Q: A phenylalanine flanked by prolines marks a loop on the target, a DUF501 domain-containing protein from Oceanospirillaceae. How should a 64-residue minibinder meet it?

Target: MSSPDLLTDSDIQFIEQALGRVPRGIISVSSRSPEGQPTALKMHCVVGEAPFPTHFWLCHPLLIEKINFLESQRLVKPLELLIEETPALAKAFLEDQKRYQAIRNACLTDLDKAYLLKLGILEQYLEKRGIGGIEDFSKIRCLHMQIAHLISDDNVIGQWLQDHFNILDFSEDLNEFRQRIKRDKLIENAL

Starting binder: MEEEEEEIRRKFADLFGIHEFDAEFTLEIGIKNLDFFKEFVAKNAKNASEEEIQELIEYVLRKR

Modelled complex:
């Protein structure tokens, strides 16, 4: 009997189809759809002797495509401005950045830390790189990283996206999603 | 030249099976530490052609 968190051959095939390749350094599937398909991956901190600050990857093709659509509608910049203008949201997002770091950094072994210190980048890795490896904790970089963090742990920007657009409805396909977003002017109304 | 940076990051990510943002971070380290970058590429680029590896190294050299 395999544990529910182990990568199966079916999981690997699904991930390869969704991302175009099997990424190196997968620890586990960190989230699954109601039907059991991988939706997010938890990643090792040091892969092939290089440090990689991205910790949660979105890997479900429907979610990726929905987020690609939202980014194509130029949502990222106005949302960054909303964060800047909304102190409670900015504070919650900073807390998300710090919690992301804590989860990621807990996966470093003592040997990994010694190696990163030898390279002269341990402090930068531990303290200067947030969600998706971002340096400026007030910025989003991409919405995929926010959703991956939400469904693996918690994230106020991912939650905002879910509240406004209902992205995690796996019964709604991409065409239905696009039509609803445009018909109901959901992006305009959310901002 | 911002277009070159994005293209190199995507190519690096594809060749090594890593996220584009992790590729960006590794390139930043490589610009400051060429020996690290050469060793990383040599150890991890099993399926990359010599031409592809040389392109990555030349990019890092140009940015130093």
């Amino acid at each position: 009997m395999s544990s529910p968190d182990l990568l199966t051959d079916s999981d690997i095939q699904f991930i390869e189809q969704a991302l175009g390749r099997v990424p190196r350094g997968i620890i586990s599937v960190s989230s699954r759809s109601p039907e059991g398909q991988p939706t997010a991956l938890k990643m090792h901190c040091v892969v092939g002797e290089a440090p990689f600050p991205t910790h949660f990857w979105l890997c479900h093709p429907l979610l990726i495509e929905k987020i690609n659509f939202l980014e194509s509608q130029r949502l990222v910049k106005p949302l960054e401005l909303l964060i800047e203008e909304t102190p409670a949201l900015a504070k919650a997002f900073l807390e998300d950045q710090k919690r992301y770091q804590a989860i990621r950094n807990a996966c470093l072994t003592d040997l990994d830390k010694a190696y990163l210190l030898k390279l002269g980048i341990l402090e930068q890795y531990l303290e200067k790189r947030g969600i998706g490896g971002i340096e400026d904790f007030s910025k989003i970089r991409c919405l995929h990283m926010q959703i991956a963090h939400l469904i693996s742990d918690d994230n106020v920007i991912g939650q905002w996206l879910q509240d406004h657009f209902n992205i995690l409805d796996f019964s709604e396909d991409l065409n239905e999603f696009r039509q609803r977003i445009k018909r109901d002017k959901l992006i305009e109304n959310a901002l | 030249m911002e277009e070159e940076e994005e293209e190199i990051r995507r190519k690096f990510a594809d060749l090594f099976g890593i996220h584009e943002f992790d590729a960006e971070f590794t390139l930043e380290i490589g610009i400051k530490n060429l020996d690290f970058f050469k060793e990383f590429v040599a150890k991890n680029a099993k399926n990359a052609s010599e031409e592809e590896i040389q392109e990555l190294i030349e990019y890092v050299l140009r940015k130093r």

A: All structures and outcomes here are computed predictions, not measurements. Each variant makes substitutions in the running best binder and is compared with it.

Q: Are D22→L and T26→S harmful or helpful to the complex?

A: Very harmful, by prediction. In the binder's second helix, D22 rests against target F52 and hydrogen-bonds to the backbone and side chain of target T54, while T26 only grazes that loop. The variant has no reliable placement, plausibly because leucine cannot supply those bonds.

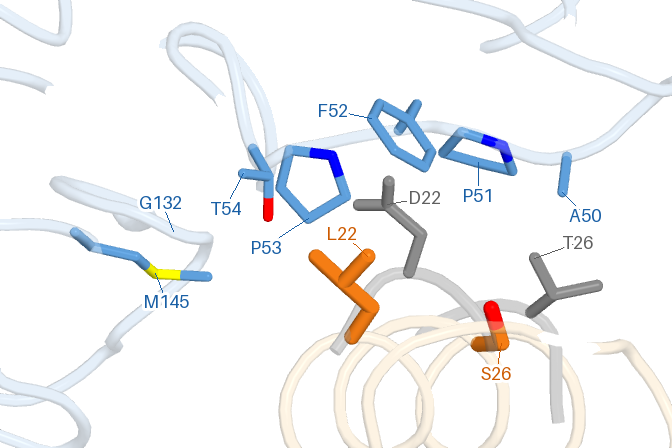
D22→L and T26→S near target F52 and T54, with old side chains gray, new ones orange and target residues blue. Each close-up shows one of several predicted models, with close polar atoms joined by dashes; the text counts only contacts that most of the models share.

Q: Can the E24→V, E28→Q and N33→Y variant out-bind the running best?

A: No, it is predicted to fall far short. Binder E24 and E28 form salt bridges with target R141 and R129 respectively, while binder N33 hardly reaches the target. Removing both charges may explain why no convincing complex emerges.

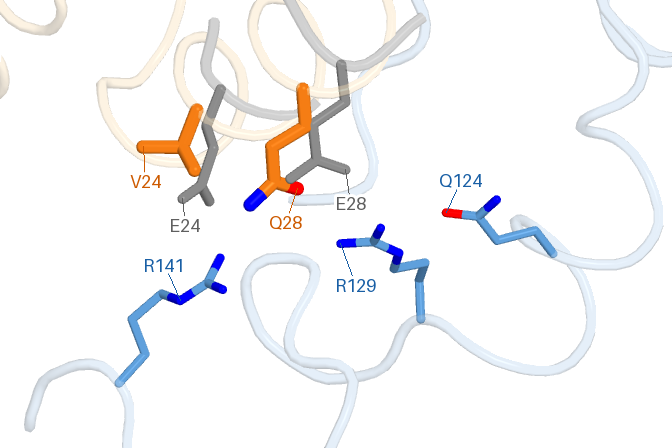
E24→V and E28→Q beside target R129 and R141.

Q: Are F21→D and F25→D deleterious to binding?

A: Yes, predicted binding weakens. Binder F21 nestles among target T54, G132, R141, C142 and M145, and binder F25 covers target P51 and P53. The aspartates gain salt bridges to nearby arginines, but these apparently cannot repay the lost ring packing.

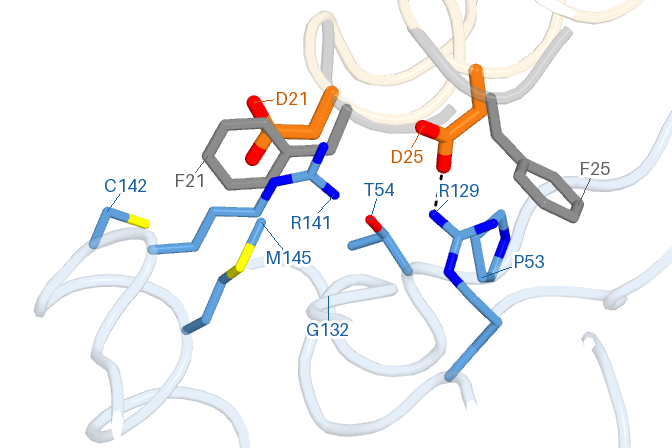
F21→D and F25→D among target P53, R129, R141 and M145.

Q: Do D14→Y, F40→Y and K46→D damage the interface?

A: No, they are predicted to benefit binding, and this becomes the running best. In the first helix, binder position 14 trades its salt bridge with target R21 for a backbone hydrogen bond, and neighbouring L15 gains one too. Binder Y40 lies on target G48 and A50 as phenylalanine does, and position 46 has no steady contact. No single substitution can take the credit.

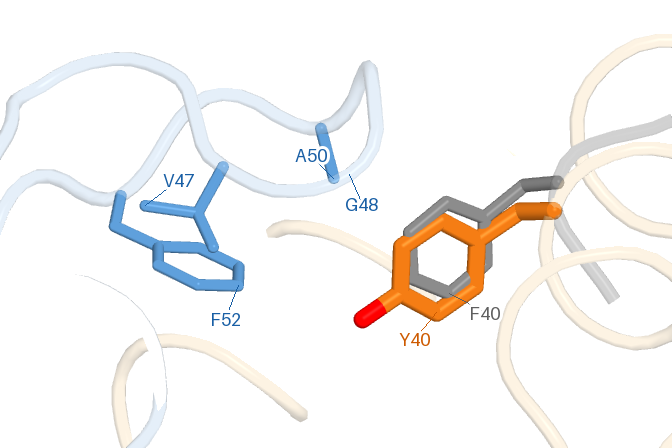
F40→Y beside target G48 and A50.

Q: Do Y14→F, L15→K and H19→R make a better or a worse binder?

A: A much worse one, as modelled. Binder positions 14 and 15 lose their backbone bonds to target R21, and binder G17 loses its bond to target R24. Arginine keeps histidine's contacts with target T54, W57 and M145. Added positive charge may suit this arginine-rich surface poorly.

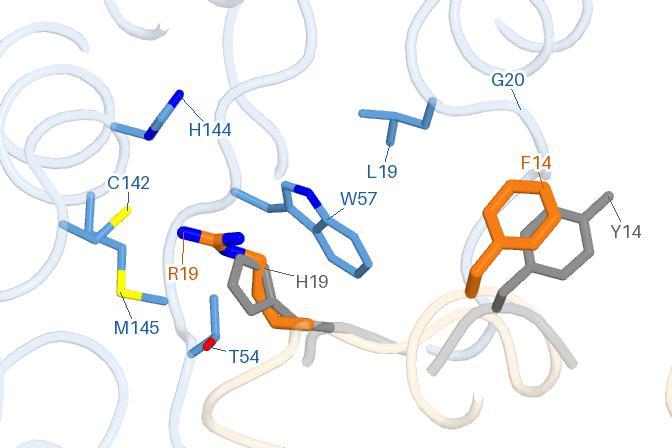
H19→R and Y14→F with target G20, T54, W57 and M145.

Q: Do Y14→D, F25→D and Y40→F help or harm the complex?

A: They harm it in the prediction. Positions 14 and 40 revert to their starting residues, and the former loses its bond to target R21. Binder D25 pairs with target R129 but abandons target P51, P53, I121 and Q124, again suggesting that charge replaces this ring poorly.

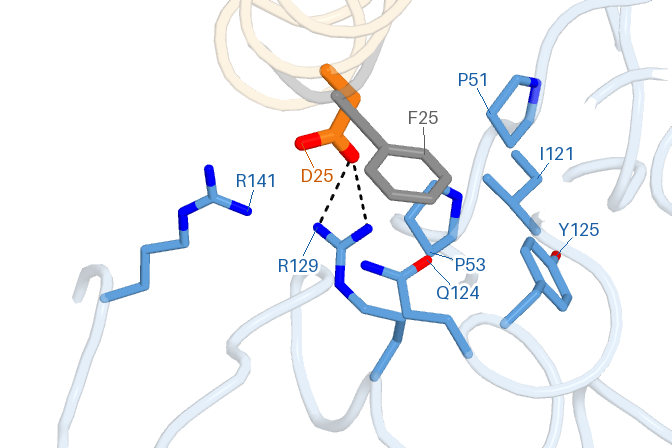
F25→D facing target P51, P53, I121 and R129.

Q: Can T26→I with F36→W out-bind the running best?

A: No, the prediction is a tie, so the running best stays. Binder I26 settles onto target A50, which threonine only brushes. In the third helix, tryptophan covers target A50 and L119 just as phenylalanine does. The extra bulk seems tolerated without clear gain.

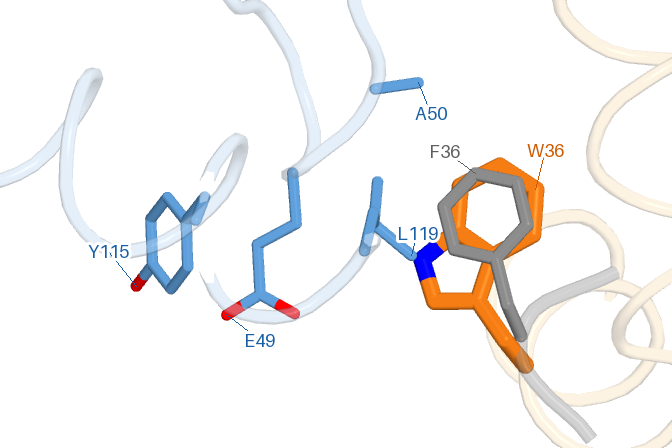
F36→W beside target A50 and L119.

Q: Are L15→A, F21→L and F25→I deleterious?

A: Yes, severely, for predicted binding. Binder A15 keeps the backbone bond to target R21, but position 21 loses target T54 and C142, and position 25 loses target P51, I121 and Q124. Hydrophobicity alone seems insufficient, since smaller branched side chains cover less surface than rings.

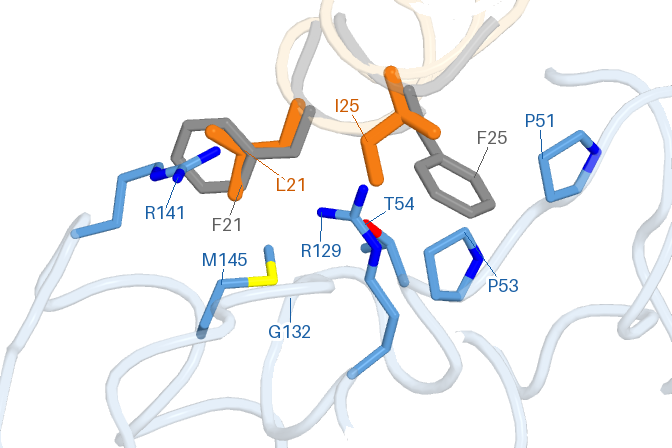
F21→L and F25→I among target P51, P53, R141 and M145.

Q: Does the interface suffer with Y14→I, I18→L, F21→E and F25→Y?

A: Yes, binding is expected to suffer greatly, and no dependable pose is found. Glutamate puts charge where binder F21 packs against target C142 and M145, a plausible cause. However, binder I18, which touches target F52, changes too, and the four effects cannot be separated.

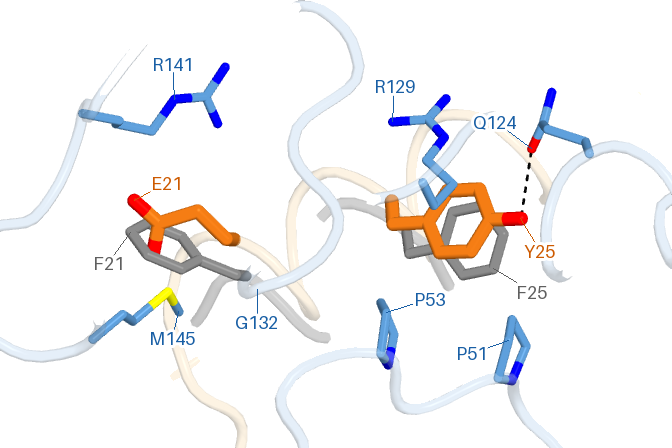
F21→E and F25→Y near target P53, Q124, R141 and M145.

Q: Is the binder better or worse with F21→D, F25→D and K43→Y?

A: Far worse, by prediction, with no trustworthy placement. Both rings on the second helix disappear, along with the lysine that pairs with target E49. Losing packing and a salt bridge together probably leaves too little support.

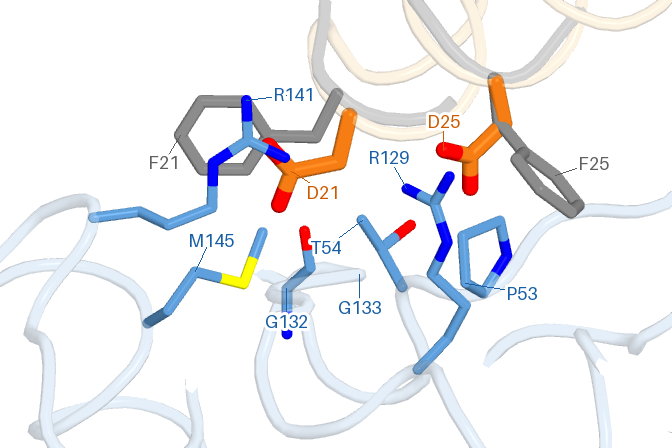
F21→D and F25→D laid onto the earlier design's pose, near target P53, R129 and R141.

Q: Are Y14→F, L15→A, G17→V and F21→L harmful or helpful?

A: Very harmful, as computed, and the binder's position becomes uncertain. Its loop residue G17 normally bonds backbone to backbone with target R24. Valine may resist a turn that glycine allows, while leucine again removes the ring at position 21.

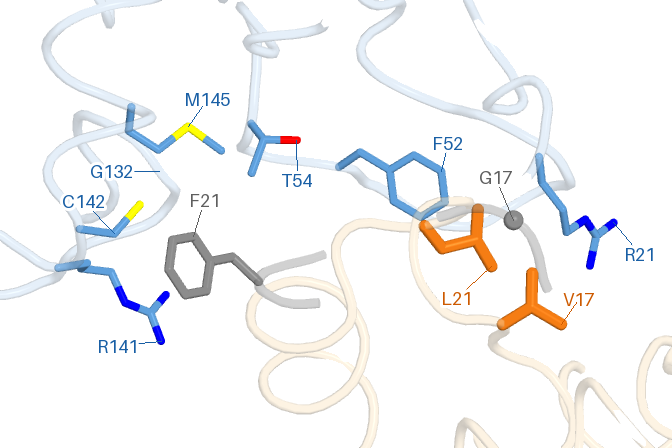
G17→V and F21→L laid onto the earlier design's pose, near target R21, F52 and M145.

Q: Can I18→Y with F36→H out-bind the running best?

A: No, predicted binding falls far short. Binder Y18 retains target F52 and adds hydrogen bonds to target R21 and V47. Binder H36 leaves target A50, keeps L119 and bonds to target Y115. These contacts do not explain so large a drop.

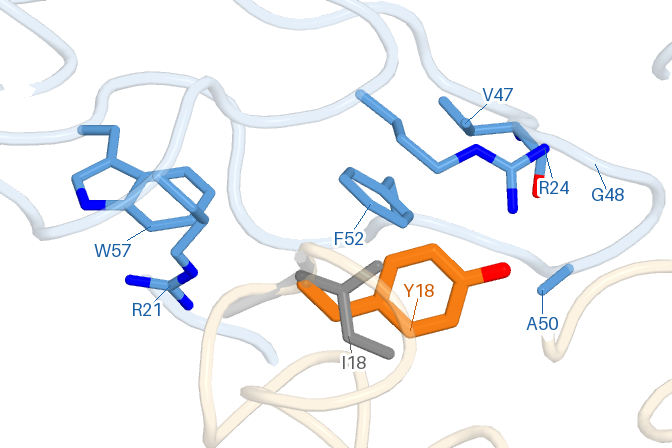
I18→Y among target R21, V47, A50 and F52.

Q: Are F25→Y and T26→I deleterious to binding?

A: No, they are predicted to be advantageous, and both carry forward. Binder Y25 preserves the ring's packing and adds a hydrogen bond to target Q124, while binder I26 reaches target A50. The earlier tie involving T26→I hints that the new hydroxyl matters, though it is not isolated.

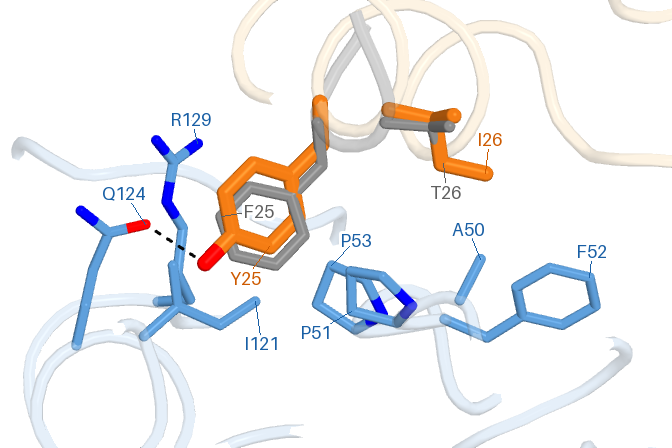
F25→Y and T26→I beside target A50, P51, P53 and Q124.

Q: Do E5→D, F16→Y, D22→E and F36→W damage the interface?

A: No, modelled binding benefits, giving a new running best. Binder E22 keeps the hydrogen bonds to target T54 and, being longer, also touches target P53. Binder W36 retains target A50 and L119, position 16 loses a backbone bond to target R24, and position 5 has no steady contact. Elsewhere, binder D46 gains a salt bridge with target R21 while some packing slips. The gain belongs to the set.

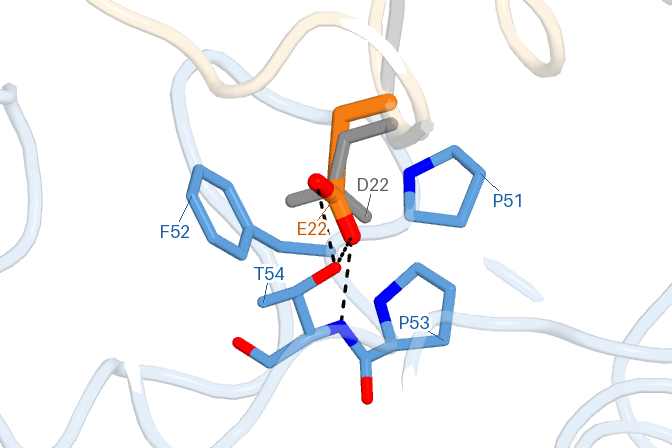
D22→E against target F52, P53 and T54.

Q: Do F21→M and E24→D make a better or a worse binder?

A: A far worse one is predicted, with no settled pose. Flexible methionine may fill the hollow by target C142 and M145 less well than a ring, and the shorter aspartate may struggle to reach target R141.

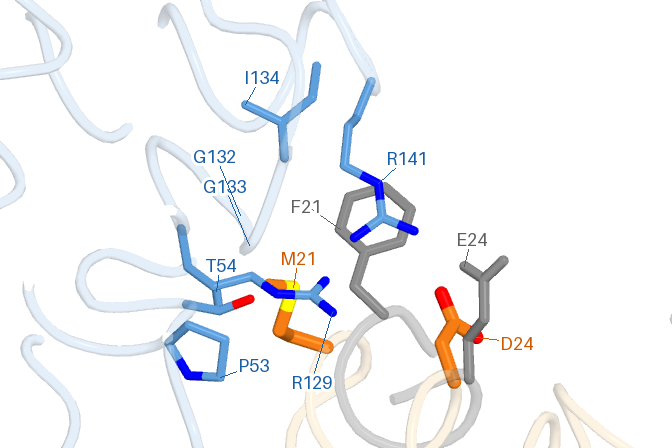
F21→M and E24→D laid onto the earlier design's pose, near target G132 and R141.

Q: Do Y16→M, H19→L, F21→W and K43→I help or harm the complex?

A: They harm it greatly in the prediction, leaving no credible arrangement. The binder gives up the histidine against target W57 and the lysine paired with target E49. Tryptophan may also be too large for position 21, though the cause is unresolved.

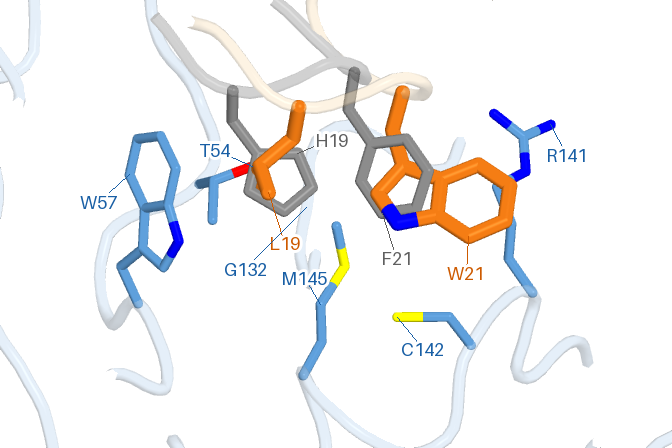
H19→L and F21→W near target W57, C142 and M145.

Q: Can Y16→L, E22→K and A45→M out-bind the running best?

A: No, the variant is expected to fall far short, and it docks unreliably. Binder positions 16 and 45 make little contact beforehand, so suspicion falls on lysine, which cannot accept hydrogen bonds from target T54 as glutamate can.

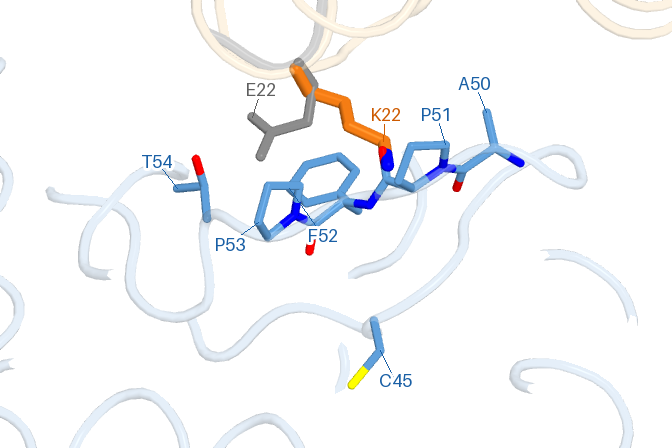
E22→K laid onto the earlier design's pose, beside target F52, P53 and T54.

Q: Are E24→P, E28→D and K43→M deleterious?

A: Yes, strongly so by prediction, with no well-defined complex. The original residues form salt bridges with target R141, R129 and E49 respectively. The substitutions remove or shorten those charged side chains, and proline may also distort the second helix.

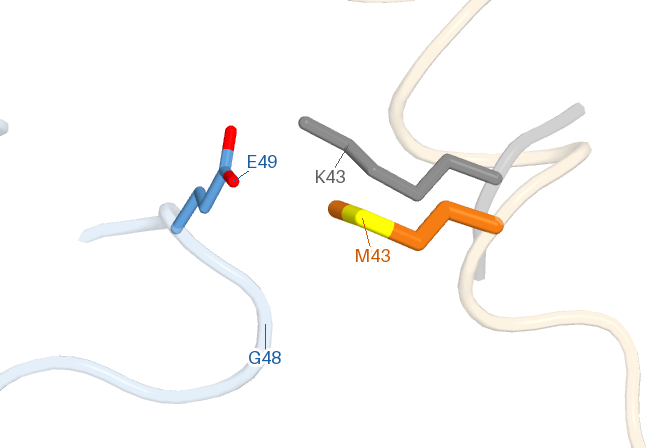
K43→M beside target G48 and E49.

Q: Which design is best overall?

A: The one carrying E5→D, D14→Y, F16→Y, D22→E, F25→Y, T26→I, F36→W, F40→Y and K46→D. Its predicted binding is far better than the starting binder's, and its interface is modelled confidently.

Final binder: MEEEDEEIRRKFAYLYGIHEFEAEYILEIGIKNLDWFKEYVAKNADNASEEEIQELIEYVLRKR

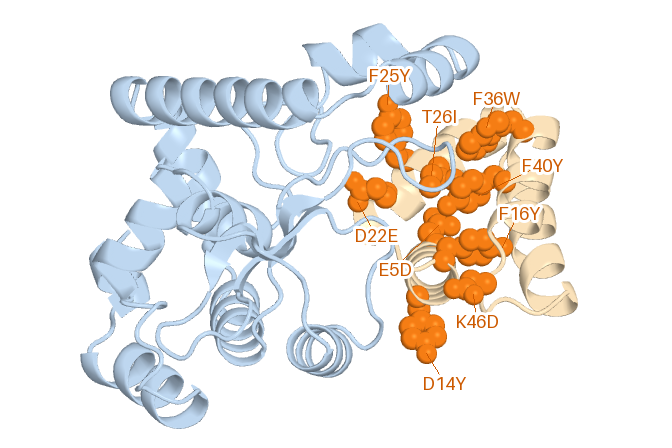
The whole final complex, with the target pale blue, the binder pale orange and side chains that differ from the start as orange spheres.

Q: What does this target want from a binder?

A: The predictions favor a second helix that combines rings and acids. That means phenylalanine at binder position 21 against target C142 and M145, and tyrosine at 25 spanning target P51 and P53 while bonding to Q124. An acid at binder position 22 engages target T54, and glutamates at 24 and 28 meet target R141 and R129.

Around that core, they favor binder G17, I18 and H19 in the loop, backbone bonds to target R21 and R24, and hydrophobic cover for target A50 from binder positions 26, 36 and 40. Binder K43 and D46 complement target E49 and R21. They disfavor replacing F21, losing the ring at 25 or the acid at 22, stripping the second helix's salt bridges, and adding positive charge around the binder's first loop. Because the substitutions come in groups, each single-position preference remains an inference.